The target is a STAS/SEC14 domain-containing protein from Hymenobacter.

Target sequence: MILTLPAIRAQFLASPSLLRFQWNTTCTNPQAFRQGMDSVAQLIEQKNIRQALVDMNDLPSMGLDDQAWVATTWLPRVAKGAVQRVALVLPMHNMYNQLVVESLVRTERAFMNYDIQFFSNTAEAADWLLGDEPPMLAALHSEWPYSNTVSSALAS

Starting binder sequence: SEEEALKKLEEWSPELKAIYEKMKEVDPLRAKYALNLIANAKNPEEAKKLAKKAMEYLEEAEKEAQQ

Here is the predicted structure of the unmutated complex.
Amino acid sequence: MILTLPAIRAQFLASPSLLRFQWNTTCTNPQAFRQGMDSVAQLIEQKNIRQALVDMNDLPSMGLDDQAWVATTWLPRVAKGAVQRVALVLPMHNMYNQLVVESLVRTERAFMNYDIQFFSNTAEAADWLLGDEPPMLAALHSEWPYSNTVSSALAS
Amino acid sequence: SEEEALKKLEEWSPELKAIYEKMKEVDPLRAKYALNLIANAKNPEEAKKLAKKAMEYLEEAEKEAQQ
Repeated sequence: MILTLPAIRAQFLASPSLLRFQWNTTCTNPQAFRQGMDSVAQLIEQKNIRQALVDMNDLPSMGLDDQAWVATTWLPRVAKGAVQRVALVLPMHNMYNQLVVESLVRTERAFMNYDIQFFSNTAEAADWLLGDEPPMLAALHSEWPYSNTVSSALAS
Repeated sequence: SEEEALKKLEEWSPELKAIYEKMKEVDPLRAKYALNLIANAKNPEEAKKLAKKAMEYLEEAEKEAQQ
């Protein structure tokens, strides 16, 4: 199921309880970053998400206040949930965001019981999460682009 | 590690270590997340800004949890 959240496009699969999300390139609202992150945390809690695919390519550059908030409020909140595996697609064109994400992940790996892996693209990340479930992997890939097809035609 | 991050804070400023010890008294888990972020700051001035902001968020979260 595709979900439109503040600044974030998300996809939920009920079995095996997977949440995929990616930031929108068109977000210019500064408050939308935290509103979107709060919406993701709420989904993780309400749907008992066990697996996450996070595409960070369009992650906004975080100022120091946002970095402090993510580290102290958002990460501890989601760490209390049911998440077991997290696939992070690194922002290949934003070295600053790569460094920030890697520093935050070092803390999680030291103190959390779940597995975090880095990937260069969503296909490899999806294979790691769903490689043993080909029908669900196919559903993940086939559902994601269709809700954008109408919007892309109108934007051209 | 936590030990390496604490050594860096002490080398930068006694204030940073003092703020971290205060954070641990409020919420040990959130303090550890903040420590790694502060230790990876660009310079001592950014580290101090991060530490103060992180402490504010820890205090807000504690107040909300007690309501």

All structures and outcomes here are computed rather than measured, with effects on binding predicted by evaluating modelled interfaces.

## Positions 32 and 36

Binder K32 rests against target F111, while binder N36 touches and hydrogen-bonds to target T107. What follows from K to E at position 32 and N to Y at position 36?

Prediction: Affinity decreases sharply, and no reliable bound arrangement emerges. The charge reversal or the bulky phenol could be responsible. The starting design remains the baseline.

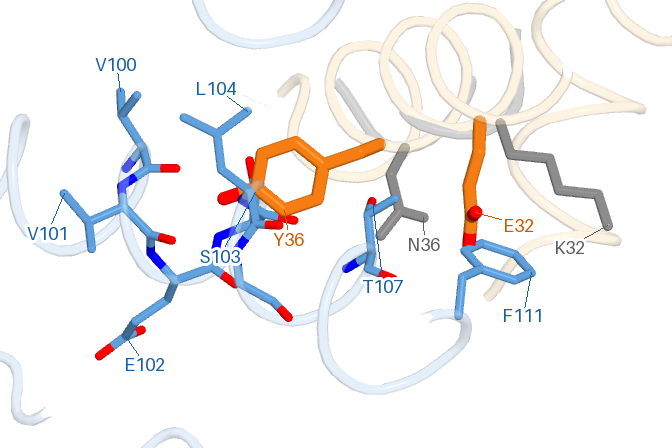
N36Y and K32E laid onto the earlier pose near target T107 and F111, with old side chains gray, new ones orange and target residues blue. Each close-up shows one of several predicted models, with close polar atoms joined by dashes; the discussion ignores those that don't recur across predictions.

## Positions 36 and 40

Binder N40 lies against target S103, one helical turn from N36 and its bond to T107. How does N to F at position 36 fare alongside N to Q at position 40?

Prediction: Binding improves, and both edits enter the baseline. F36 contacts target T107, A110 and F111, while Q40 hydrogen-bonds to R106, T107 and the S103 backbone. Wider nonpolar coverage and a longer polar reach may both contribute.

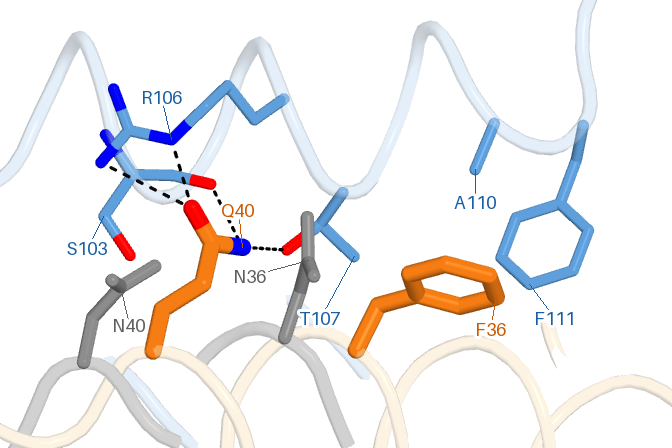
N36F and N40Q with target S103, R106, T107, A110 and F111.

## Positions 37 and 50

Binder L37 meets target Q67 and A71, and binder L50 meets target L64. What if we change L to H at position 37 and L to N at position 50?

Prediction: The pair severely impairs binding, leaving the binder's placement uncertain. Both replacements are more polar, which may weaken hydrophobic packing. Neither is kept.

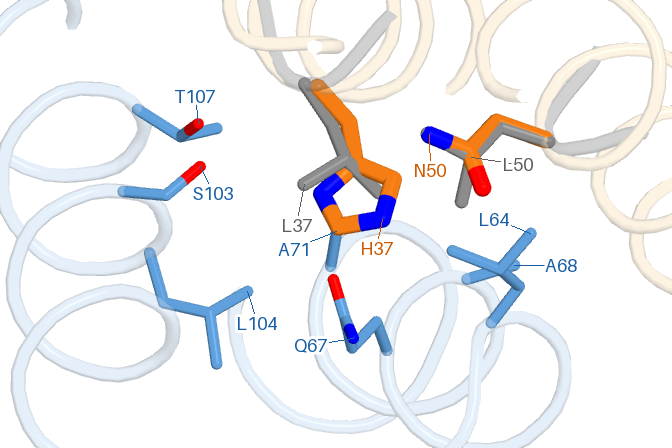
L37H and L50N laid onto the earlier pose near target L64, Q67 and A71.

## Positions 32 and 46

Binder K32 and E46 are charged, yet touch the nonpolar target residues F111 and L64, respectively. What is the effect of K to I at position 32 with E to A at position 46?

Prediction: Affinity falls steeply, and the baseline stands. There is no dependable complex to inspect, but shorter side chains may miss surfaces that the original carbon chains reached.

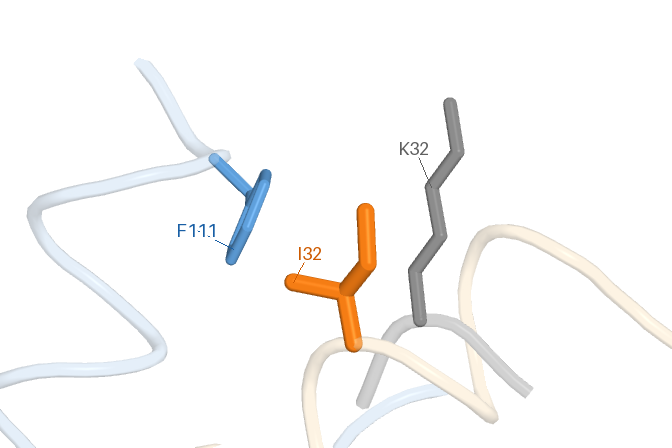
K32I beside target F111.

## Positions 33 and 37

Binder Y33 sits among target L75, P76, T107, F111 and M112, with binder L37 nearby on Q67 and A71. How does the interface respond to Y to W at position 33 and L to Y at position 37?

Prediction: Binding is greatly impaired, so both edits are dropped. W33 adds target A79 and E108, and Y37 hydrogen-bonds to Q67 and reaches S103, L104 and T107. Binder Y57 loses its packing against target D65, but the contacts do not readily explain so large a decline.

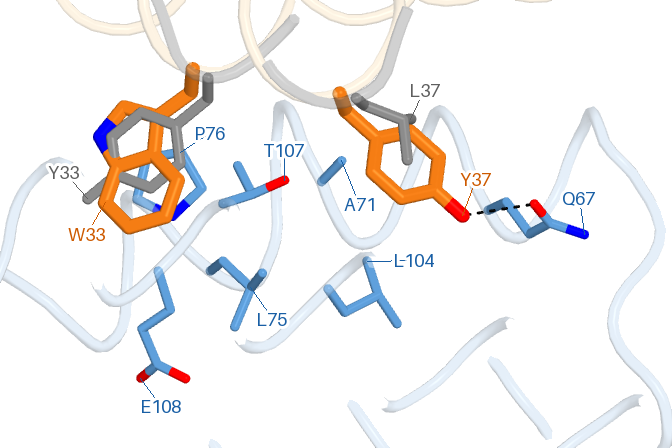
Y33W and L37Y among target Q67, A71, L75, P76, L104, T107 and E108.

## Positions 30 and 33

Binder R30 hydrogen-bonds to the target's T72 backbone and touches P76, close to the like-charged K80. Binder Y33 also touches P76. Where do R to Q at position 30 and Y to M at position 33 lead?

Prediction: Affinity decreases greatly, with no convincing binding geometry. Any relief of charge repulsion may be outweighed by losing arginine's reach or tyrosine's ring. The baseline is unchanged.

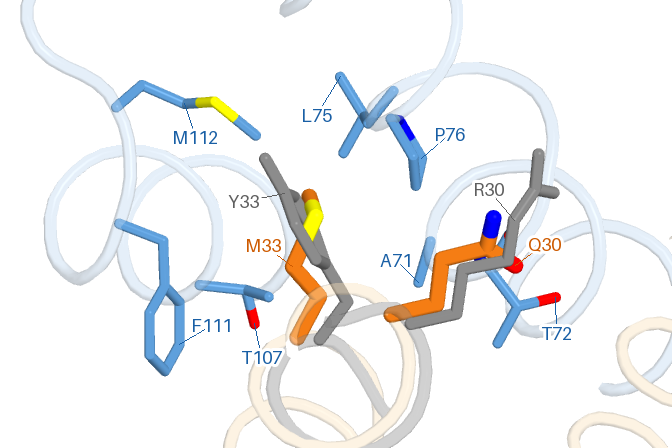
Y33M and R30Q near target T72, L75, P76 and F111.

## Positions 37 and 53

Binder K53 forms a salt bridge with target D65, while binder L37 contacts Q67 and A71. What comes of L to N at position 37 and K to A at position 53?

Prediction: This variant binds far more weakly, cannot be placed reliably and is discarded. Alanine cannot form the salt bridge and asparagine offers little nonpolar surface, so either loss could matter.

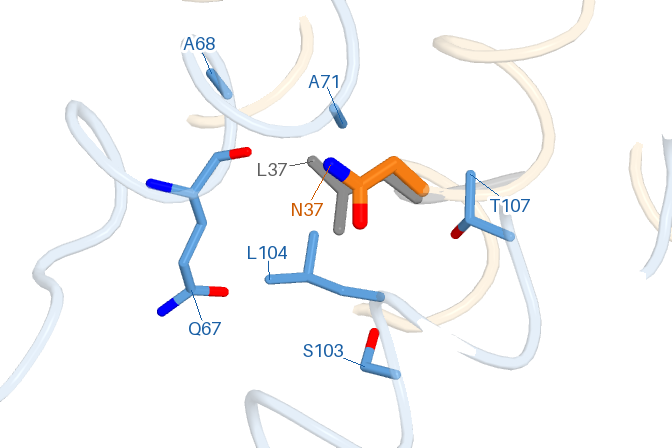
L37N laid onto the earlier pose near target Q67, A68 and A71.

## Positions 37 and 58

Binder L58 leans on target T72, next to the A71 that binder L37 touches. What happens with L to I at position 37 and L to K at position 58?

Prediction: A large drop in affinity leaves the baseline in place. The bound arrangement is unresolved, though isoleucine's branching near the backbone or lysine's charge might fit poorly.

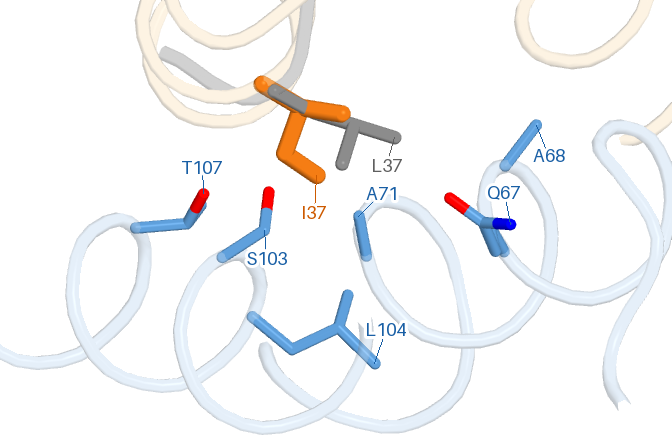
L37I laid onto the earlier pose near target Q67, A71 and L104.

## Positions 50 and 57

Binder Y57 lies against target D65, A68 and W69 and hydrogen-bonds to R34 and D65. Binder L50 touches target L64. How do L to T at position 50 and Y to F at position 57 affect binding?

Prediction: They impair it heavily, yield no trustworthy complex and are set aside. Phenylalanine lacks tyrosine's hydrogen-bonding hydroxyl, and threonine may cover L64 less well.

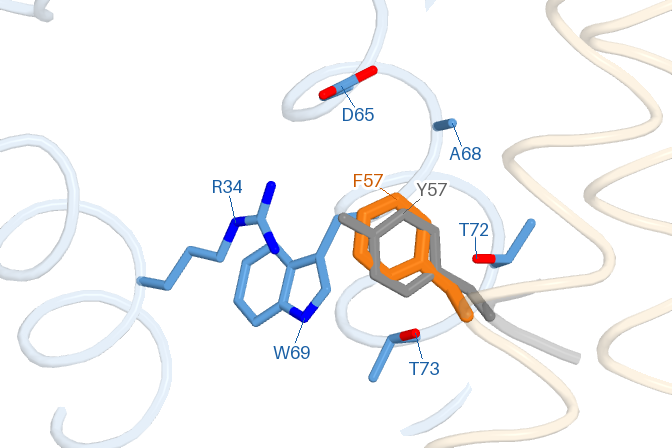
Y57F with target R34, D65, A68 and W69.

## Positions 30 and 54

Binder R30 contacts target T72 and P76 near K80, whereas binder A54 only grazes A68 and T72. What should we expect from R to E at position 30 and A to T at position 54?

Prediction: Affinity is much lower, the placement is uncertain, and the baseline stays. Glutamate could attract K80 but cannot donate arginine's hydrogen bond, and threonine may crowd the interface.

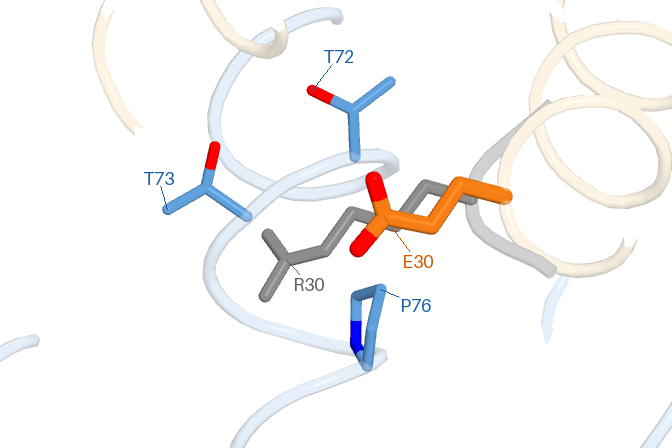
R30E laid onto the earlier pose near target T72, T73 and P76.

## Positions 26 and 37

Binder V26 has no consistent target contact, and binder L37 still meets Q67 and A71. What results from V to I at position 26 and L to F at position 37?

Prediction: Affinity increases greatly, making this variant the baseline. F37 keeps leucine's contacts and adds target S103 and L104, so its ring plausibly bridges two target helices. Binder Y33 gains hydrogen bonds to E108 and N113, and binder L29 reaches F111, although a few contacts vanish, including binder L58 with T72. I26 makes no lasting target contact, but an indirect contribution remains possible.

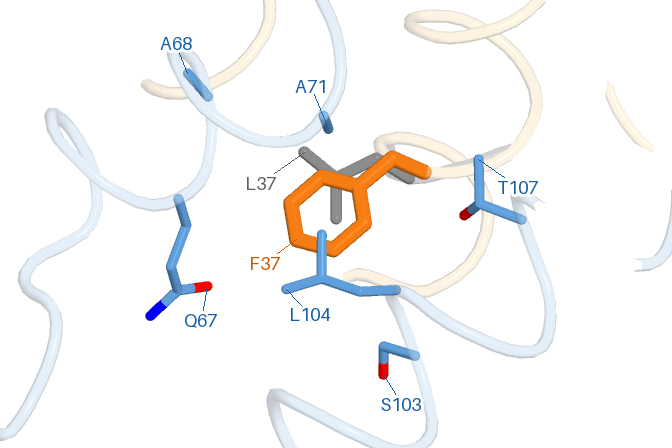
L37F among target Q67, A71, S103 and L104.

## Positions 40 and 53

Binder Q40 hydrogen-bonds to target S103, R106 and T107, and binder K53 pairs with target D65. How do Q to D at position 40 and K to Y at position 53 compare?

Prediction: Together they improve binding and join the baseline. D40 hydrogen-bonds to S103 and forms a salt bridge with R106, while Y53 lies across L64 and D65. The new charge pair and aromatic packing may more than replace the lost bonds.

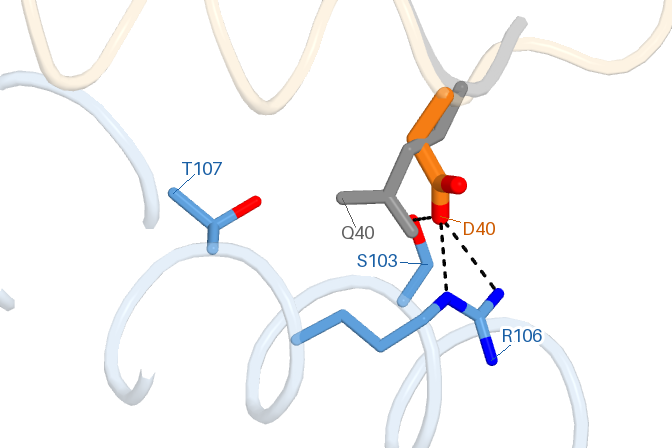
Q40D with target S103, R106 and T107.

## Positions 30 and 33

Binder R30 now touches target T73 and P76. Binder Y33 contacts L75, P76 and F111 and hydrogen-bonds to E108 and N113. What do R to N at position 30 and Y to R at position 33 bring?

Prediction: Affinity decreases substantially, and neither edit carries forward. N30 retains only P76. R33 forms a salt bridge with E108 but loses L75 and N113, and binder Y57 loses its bond to the D65 backbone. The charge pair apparently cannot make up for these losses.

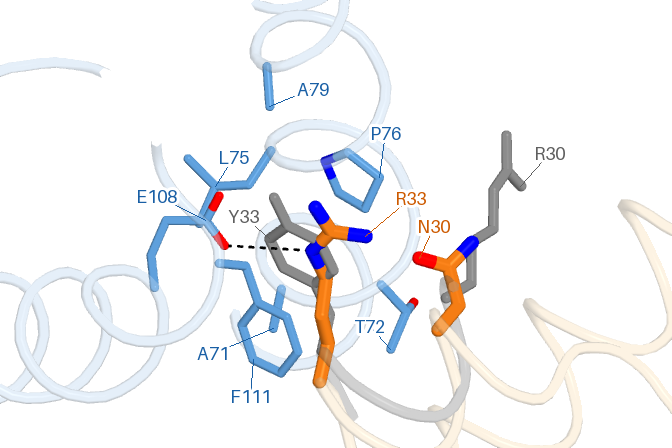
Y33R and R30N near target L75, P76, E108 and F111.

## Positions 32 and 50

Binder K32 still touches target F111, and binder L50 now contacts both L64 and A68. What is the outcome of K to I at position 32 with L to W at position 50?

Prediction: Binding suffers badly, with no credible complex, so the baseline holds. Tryptophan may be too bulky here, though I32 also appeared in an earlier, much weaker variant.

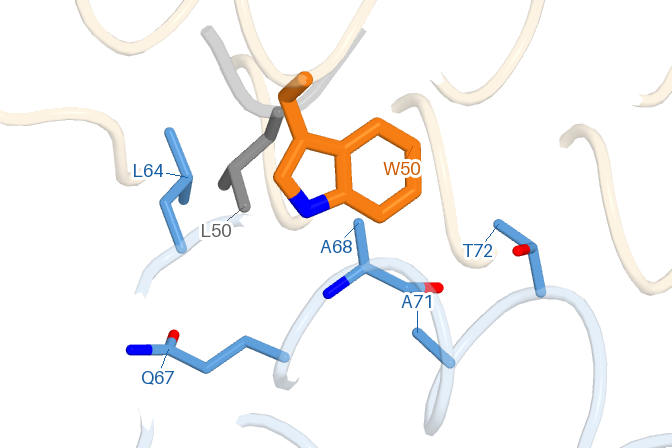
L50W near target L64, Q67 and A68.

## Positions 36 and 50

Binder F36 covers target T107, A110 and F111, while binder L50 spans L64 and A68. What happens on changing F to Q at position 36 and L to M at position 50?

Prediction: Affinity drops markedly, and the variant is not retained. Q36 has the same neighbors, but a polar amide probably suits them less well. M50 loses A68, and binder F37 shifts toward A68 and away from S103 and L104, which may also cost affinity.

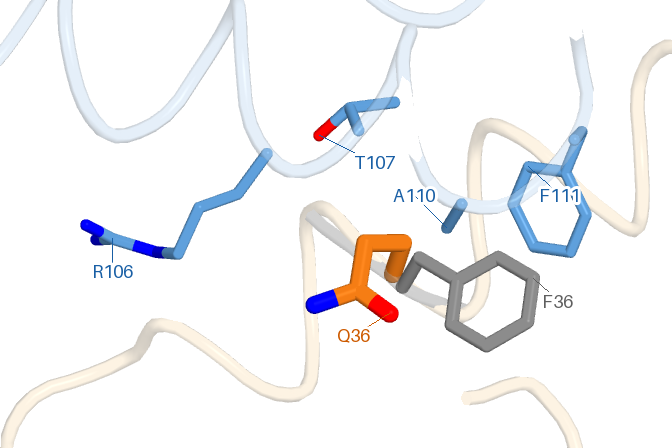
F36Q with target R106, T107, A110 and F111.

## Positions 33 and 37

Binder Y33 hydrogen-bonds to target E108 and N113, and binder F37 touches Q67, A71, S103, L104 and T107. How does the design respond to Y to F at position 33 and F to W at position 37?

Prediction: Binding is strongly impaired, and the baseline is kept. F33 gains A79 and T107 but lacks both hydrogen bonds, while W37 gains A68 and loses S103 and L104. Binder E46 leaves L64, and binder Y57 loses its D65 backbone bond. The missing hydroxyl, the larger ring or both may unsettle the fit.

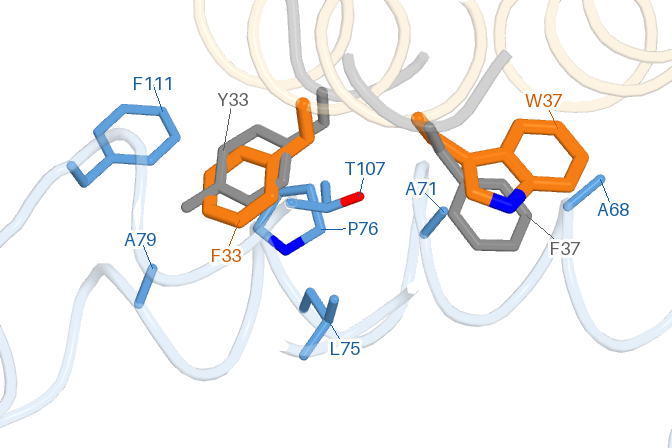
Y33F and F37W among target A68, A71, L75, P76, A79, T107 and F111.

## What the predictions favor

The best design carries I26, F36, F37, D40 and Y53, and its predicted binding is far stronger than that of the starting design.

Final binder sequence: SEEEALKKLEEWSPELKAIYEKMKEIDPLRAKYALFFIADAKNPEEAKKLAKYAMEYLEEAEKEAQQ

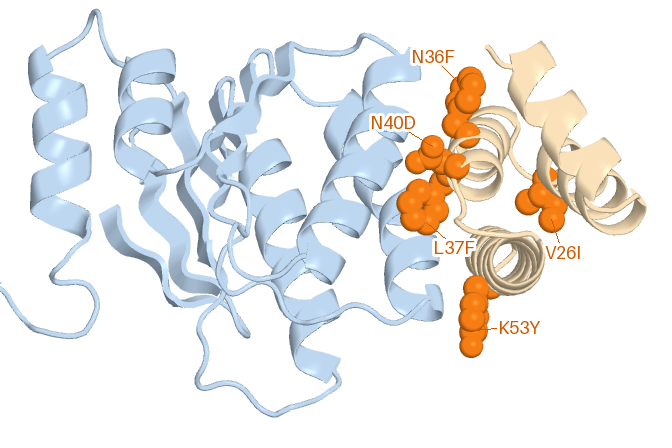
The whole final complex, with the target pale blue, the binder pale orange and side chains that differ from the start as orange spheres.

Because edits came in pairs, individual preferences are inferences. On the binder's third helix, the predictions favor phenylalanine at 36 over target T107, A110 and F111, and phenylalanine at 37 between target Q67/A71 and S103/L104. They also favor tyrosine at 33, combining ring packing with bonds to target E108 and N113, and aspartate at 40 opposite target R106. The long side chains of binder R30 and K32 seem worth keeping against target P76 and F111.

On the fourth helix, they favor leucine at 50 and tyrosine at 53 around target L64, with tyrosine at 57 bonding to target R34 and D65.

The predictions argue against removing the hydroxyls at binder positions 33 and 57, putting polar side chains at 36, 37 or 50, or adding bulk indiscriminately. Every variant that introduced tryptophan was predicted to bind far more weakly, even when it gained contacts.